Shaping a minibinder for a DUF35 domain-containing protein

The starting design is a helical minibinder of 73 residues. It lays its first helix and the following loop against its target, a DUF35 domain-containing protein, with some support from the end of its third helix.

Target sequence: MTNQISPEIAEFKLVHLDAGVGTFAVPGTGYRIALTVPEDFDAPTGRRVRGRVRGHALRMHRTSAGGNFIEPLEGRPRIVQGTVLAIDPAADEVILDLVVPFRISMAEGQSAQEFATGEMVNFYMHPGASFTPERDAS

Starting binder sequence: DKEYMKQYSEVDKLLSKLEKKYGVDTNKINLNDTEKFIKYLKDYKKSKLKNVDDGEFDEIVKKLKENVEKLQQ

All structures and binding effects described here are computed, and none has been measured.

On the binder's first helix, Y4 and Y8 rest against a target surface that includes L58, R78 and Y124 through P127. Farther along, binder D12 and E19 form salt bridges with target R59, and binder K20 pairs with target E108. The binder's loop, from T26 to N32, reaches target R59, H61, Q110, E114, N122 and Y124. Each candidate is compared with the reference, meaning the best design so far, which is initially the starting design.

What is E19D/K28I likely to do to binding? Likely very little. Aspartate is shorter than glutamate, and the salt bridge to target R59 disappears, while I28 in the loop finds a new contact with target R62. The binder shifts, bringing its Y4 against target L58 and Y124 as its Y8 loses part of its hold. Gains and losses may cancel, and the reference stays.

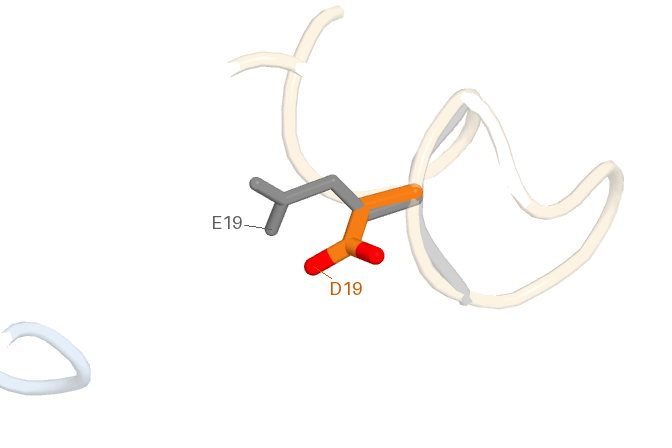
E19D is shown with the old side chain gray and the new one orange, the old binder overlaid on the new pose; target residues, blue in other close-ups, are too distant to appear. Throughout, dashed lines are the polar contacts of just the one model drawn; a bond that most other predictions lack is treated as absent in the text.

Would D12A make the binder better? Probably not; it looks worse. In the reference, D12 on the first helix touches target L58 and pairs with the positive charge of target R59. Alanine has neither the charge nor the reach, which may explain why the candidate cannot be placed reliably on the target.

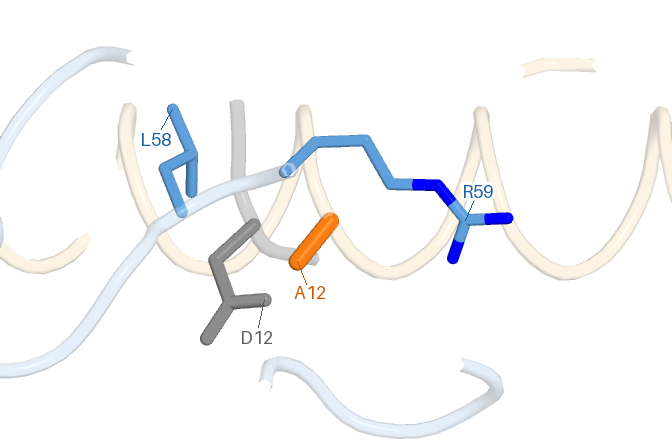
D12A is shown beside target L58 and R59.

Is Y4E/D12W expected to enhance or reduce affinity? It is expected to reduce it sharply, and no dependable pose emerges. Binder Y4 normally lies against target R78 and P127 and hydrogen-bonds to the target backbone at R78 and M125. Glutamate gives up that ring, while tryptophan puts a bulky neutral group where D12 meets target R59. Either replacement could be responsible.

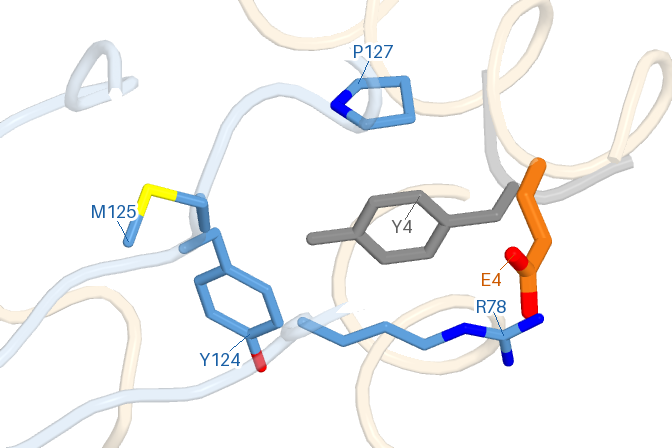
Y4E, overlaid on the reference pose, is shown with target R78, Y124, M125 and P127.

Does L15E/N27T compromise binding? Yes, severely, according to the prediction. In the reference, L15 on the first helix leans on target R59, and N27 in the loop hydrogen-bonds to target Q110 and E114. Glutamate may suit the arginine's hydrocarbon stem less well than leucine, and threonine may fall short of the asparagine's partners, though the candidate's position is too uncertain to tell.

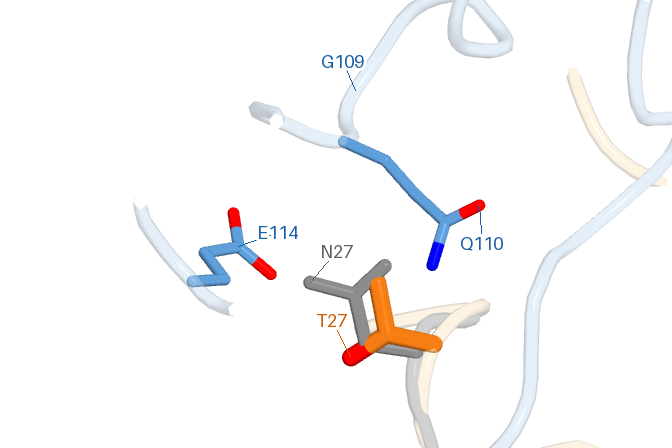
N27T, overlaid on the reference pose, is shown with target G109, Q110 and E114.

What is Y8I likely to do to binding? Likely diminish it. Binder Y8 spreads across target L58, Y124, M125, H126 and P127 and hydrogen-bonds to the backbone of L58. With isoleucine, no convincing arrangement is found, suggesting that this version of the interface relies on the tyrosine's breadth or its hydrogen bond.

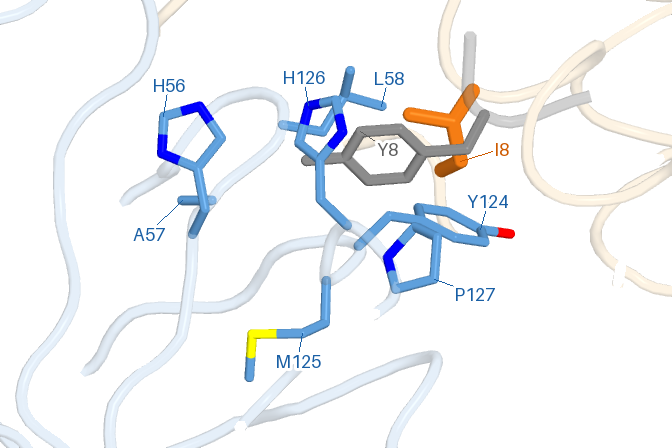
Y8I is shown among target H56, A57, L58 and Y124 through P127.

Would E19Q/L31F improve the binder? Probably not; it looks far worse. Glutamine removes the charge that pairs with target R59, and phenylalanine enlarges a loop residue that sits against target L58 and Y124. The ring may be a poor fit there, but with two replacements and no trustworthy pose, the cause stays open.

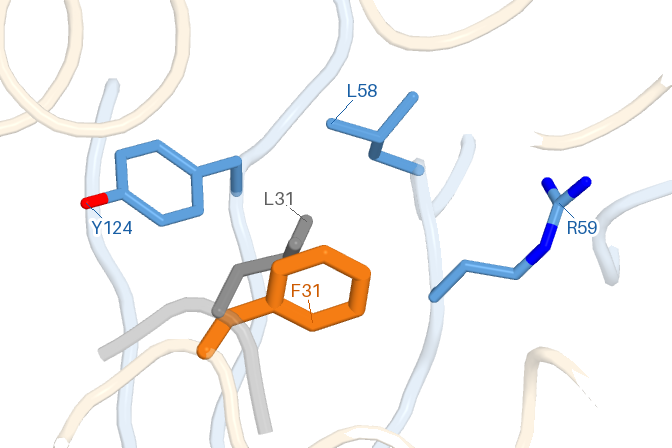
L31F, overlaid on the reference pose, is shown with target L58, R59 and Y124.

Is Y4T/N32D expected to raise or lower affinity? It is expected to do neither, although the binder sits differently. Position 4 leaves target R78, M125 and P127 for H61. Position 32 trades its hydrogen bonds with target N122 and Y124 for one with H56, and also touches target A107. A similar outcome in another pose says little about what the original pose tolerates, and the reference is kept.

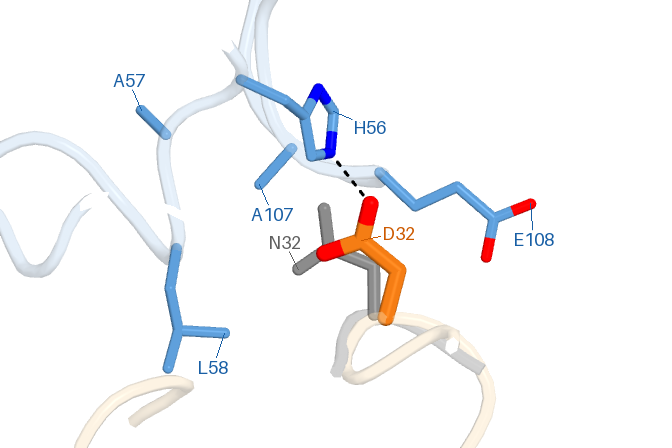
N32D is shown with target H56, A57, L58, A107 and E108, the old binder overlaid on the new pose.

Does D12Q/N30D compromise binding? Yes, predicted binding weakens, and the binder's placement becomes uncertain. Glutamine keeps position 12 polar but cannot form the salt bridge to target R59, while aspartate brings a negative charge to the loop beside target H61. The result echoes D12A, though N30D could contribute too.

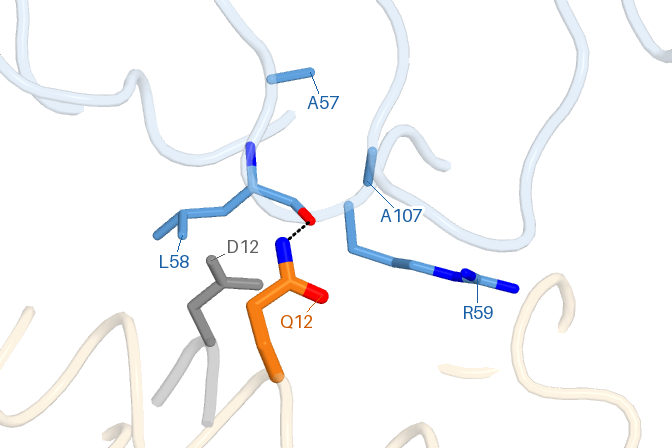
D12Q is shown with target A57, L58, R59 and A107.

What is E19L/L71Y likely to do to binding? Likely weaken it. Leucine at 19 forfeits the pairing with target R59, and tyrosine replaces the third-helix leucine that rests on target Y124. The larger ring might crowd that spot, but there is no reliable structure to inspect, and neither replacement is tested alone.

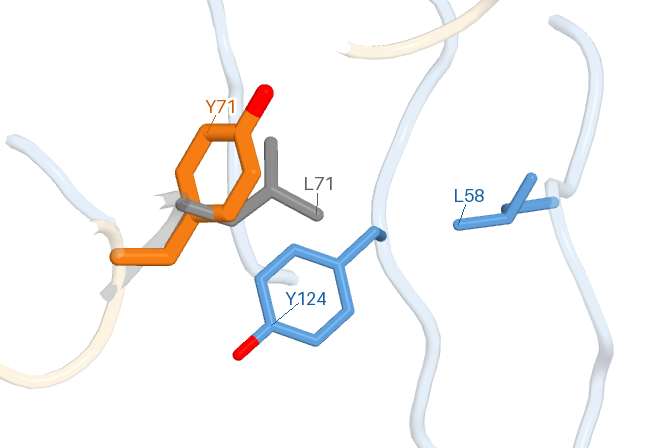
L71Y, overlaid on the reference pose, is shown with target L58 and Y124.

Would Y4F/S16I make a better binder? Probably not; it looks much worse, with no settled position on the target. Phenylalanine keeps the ring at 4 but lacks the hydroxyl for bonding to the target backbone at R78 and M125. Isoleucine adds bulk at 16, where serine only grazes target R59. Lost hydrogen bonds and crowding are both plausible causes.

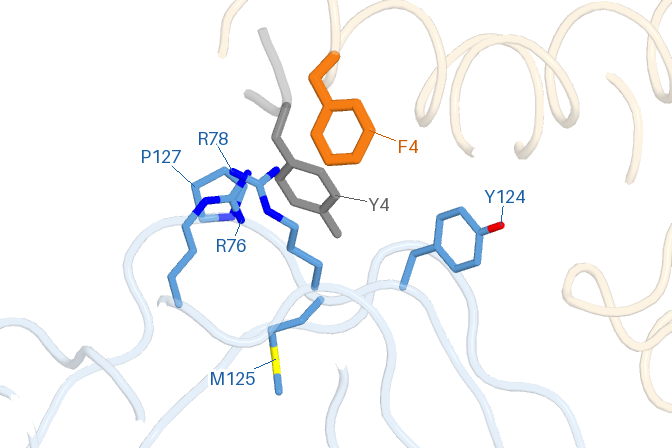
Y4F is shown with target R76, R78, Y124, M125 and P127.

Is Y8F/N30L expected to enhance or reduce affinity? A large reduction is expected. Position 8 loses the hydroxyl that can bond to the backbone of target L58, and position 30 presents a nonpolar side chain to target H61 in place of an amide. The complex is too uncertain to show which polar group is missed more.

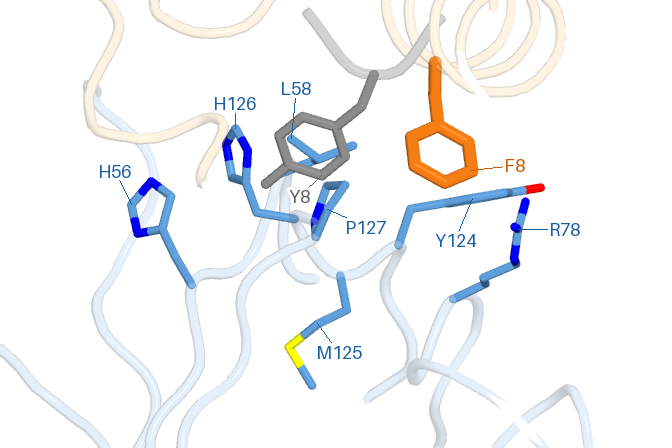
Y8F is shown among target H56, L58, R78 and Y124 through P127.

Does E19I compromise binding? No, it is predicted to strengthen it. Position 19 gives up its salt bridge to target R59 and settles against target E108. Binder S16 gains a hydrogen bond to that glutamate and binder L31 now touches target R59, while binder N27 loses its packing against target Q110 but keeps its hydrogen bonds. Removing a negative charge near target E108 may help, yet the earlier pairs carrying glutamine or leucine here fare worse, so side-chain shape or their second replacements must also count. This candidate becomes the reference.

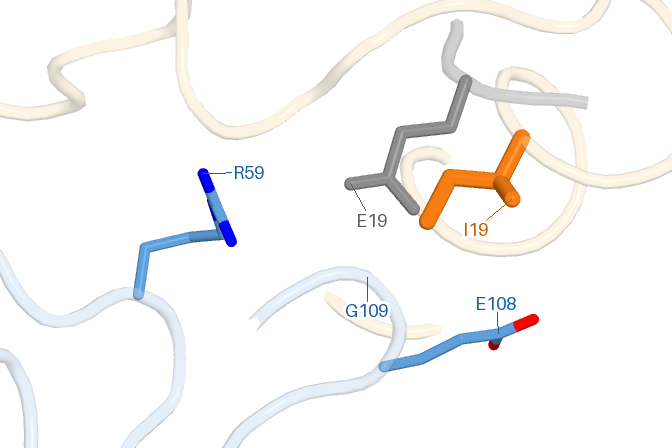
E19I is shown with target R59, E108 and G109.

What is K28R/I38V likely to do to binding? Likely enhance it. Neither position 28 in the loop nor position 38 in the second helix holds a lasting contact with the target, before or after, so the contacts do not explain the gain. Both conservative replacements join E19I in the new reference.

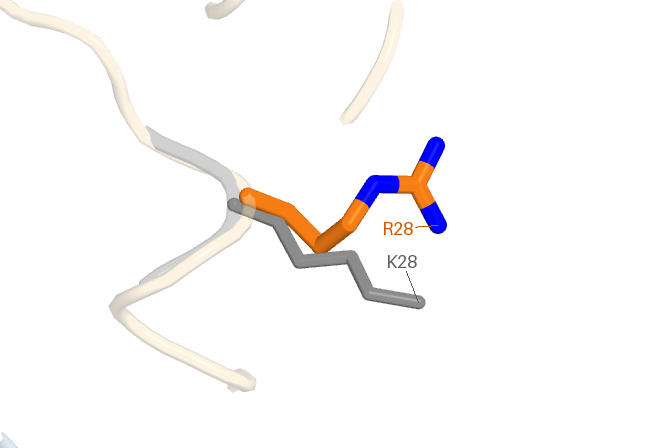
K28R is shown with no target residue near enough to draw.

Would L15K/L31A make the binder better? Probably not; it looks far worse and lacks a credible pose. Lysine puts a positive charge where L15 meets the positive target R59. Alanine removes most of the side chain with which L31 covers target L58, R59 and Y124. Repulsion, lost packing or both could account for the drop.

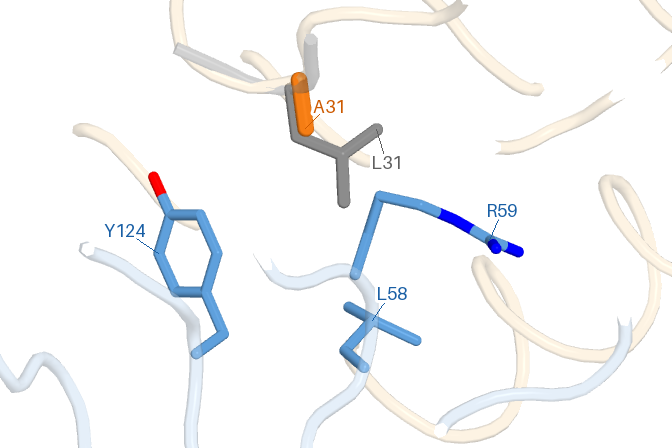
L31A, overlaid on the reference pose, is shown with target L58, R59 and Y124.

Is L15V/N30S expected to raise or lower affinity? It is expected to lower it. Valine still reaches target R59, but serine only brushes target H61. Binder I19 loses its contact with target E108, binder L31 with target Y124, and binder N32 with target N122. New contacts, including a backbone hydrogen bond from binder L31 to target H61, apparently do not make up for the two smaller side chains.

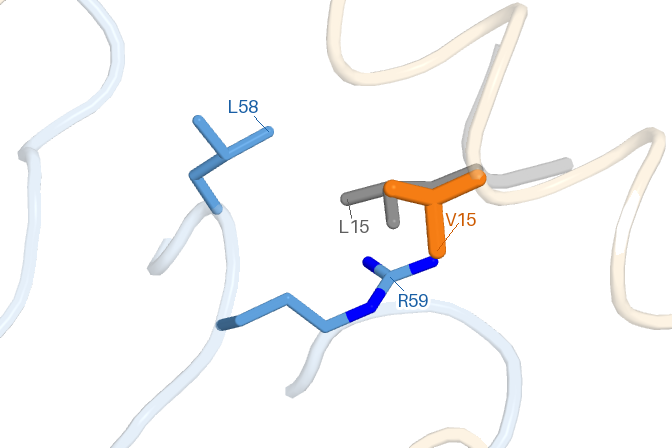
L15V is shown beside target L58 and R59.

Does Y8Q/N27R compromise binding? Yes, the predicted loss is large, and no clear pose remains. Glutamine puts a flexible polar group where tyrosine covers target L58 and P127. Arginine is much longer than the asparagine that bonds to target Q110 and E114, so it may not fit even though its charge complements the glutamate.

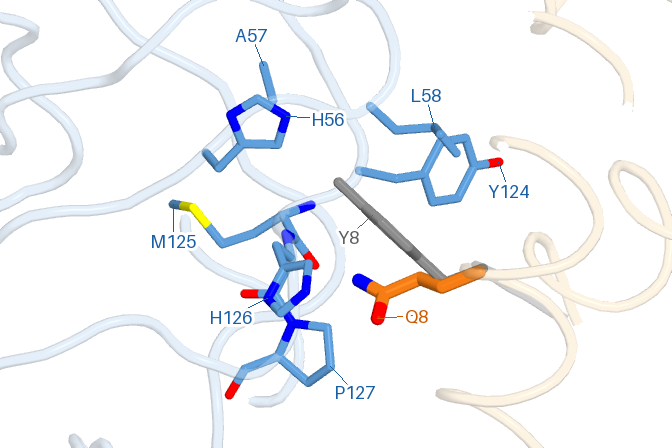
Y8Q, overlaid on the reference pose, is shown with target H56, A57, L58 and Y124 through P127.

What is N30T likely to do to binding? Likely diminish it greatly. Position 30 moves from target H61 to T63, and the binder shifts. Its Y8 comes away from target M125, H126 and P127, although its Y4 and M5 pick up target Y124 and L58, respectively. Threonine branches next to the backbone and may reshape the loop, which would explain how one small replacement disturbs the first helix too.

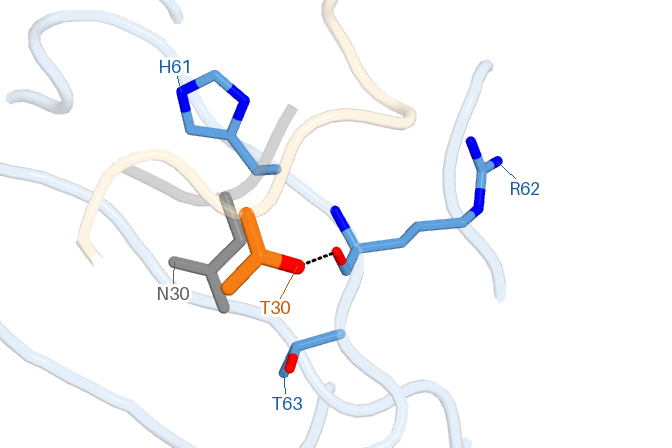
N30T is shown with target H61, R62 and T63, the old binder overlaid on the new pose.

Would Y8V/N32F improve the binder? Probably, yes. Valine keeps contact with target L58, H126 and P127, while giving up Y124, M125 and the tyrosine's hydrogen bond. Phenylalanine at 32 exchanges a hydrogen bond to target N122 for broad packing against target H61, I79, N122, F123 and Y124. Binder N27 gains a hydrogen bond to target R59, the backbone of binder L31 bonds to target H61, and binder D12 reaches target H126. Since Y8I alone is unfavorable, the new ring may be compensating for a smaller residue at 8, but no candidate separates the two effects. Both replacements enter the reference.

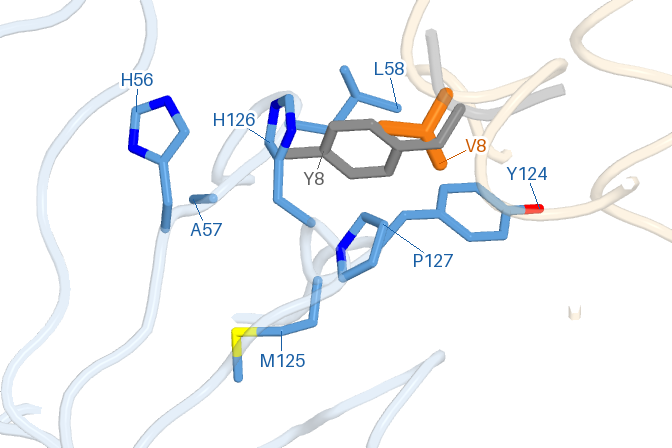
Y8V is shown among target H56, A57, L58 and Y124 through P127.

Is I19E/N30D expected to enhance or reduce affinity? It is expected to reduce it steeply. The restored glutamate leaves target E108 without recovering its salt bridge to target R59. D30 still touches target H61, but the hydrogen bonds from binder S16 to target E108 and from the backbone of binder T26 to target R59 are lost. Repulsion between the two glutamates would fit the earlier gain from E19I, although N30D may share the blame.

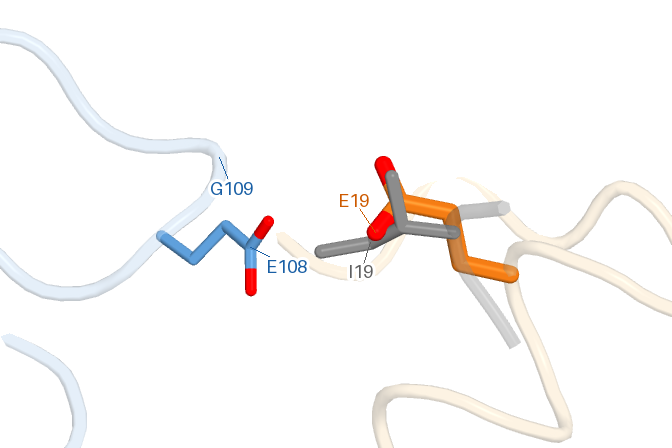
I19E is shown with target E108 and G109.

The best design overall carries Y8V/E19I/K28R/N32F/I38V. It is predicted to bind far better than the starting design, and its interface is modelled with confidence.

Final binder sequence: DKEYMKQVSEVDKLLSKLIKKYGVDTNRINLFDTEKFVKYLKDYKKSKLKNVDDGEFDEIVKKLKENVEKLQQ

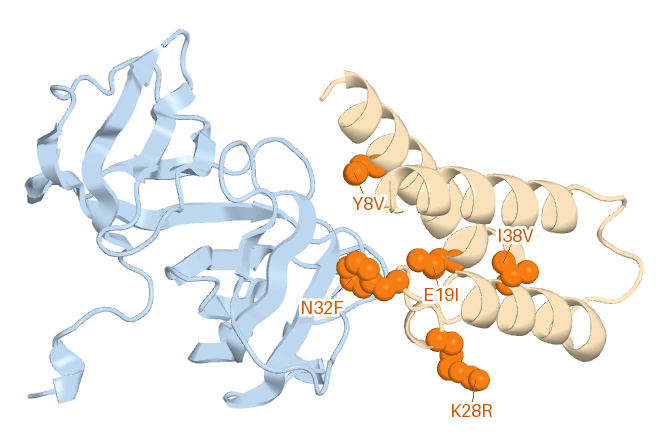
The whole final complex is shown with the target pale blue, the binder pale orange and the side chains that differ from the start as orange spheres.

For this target, the predictions favor nonpolar packing supported by well-placed hydrogen bonds. On the binder's first helix, that means tyrosine at 4 for the target backbone at R78 and M125, leucine at 15 against target R59, and isoleucine at 19 against target E108, with binder S16 and K20 as that glutamate's polar partners. Aspartate is the best residue tried at 12, although in the final design it lies against target L58 and H126 without its original salt bridge. Position 8 covers target L58, H126 and P127, and valine serves there when paired with phenylalanine at 32.

In the binder's loop, the predictions favor asparagine at 27 for target R59, Q110 and E114, asparagine at 30 beside target H61, leucine at 31 across target L58, R59 and Y124, and phenylalanine at 32 on the target strands bearing I79 and N122 through Y124. Binder L71 adds support at target Y124, and binder R28 and V38 are favored as a pair without steady target contact. Single replacements argue against alanine at 12, glutamate at 19, threonine at 30 and, in the starting design, isoleucine at 8. With less certainty, paired replacements argue against a charge at 15, a different size at 27 or 31, other substitutes at 30, and loss of the hydroxyl at 4 if the pose is to be kept.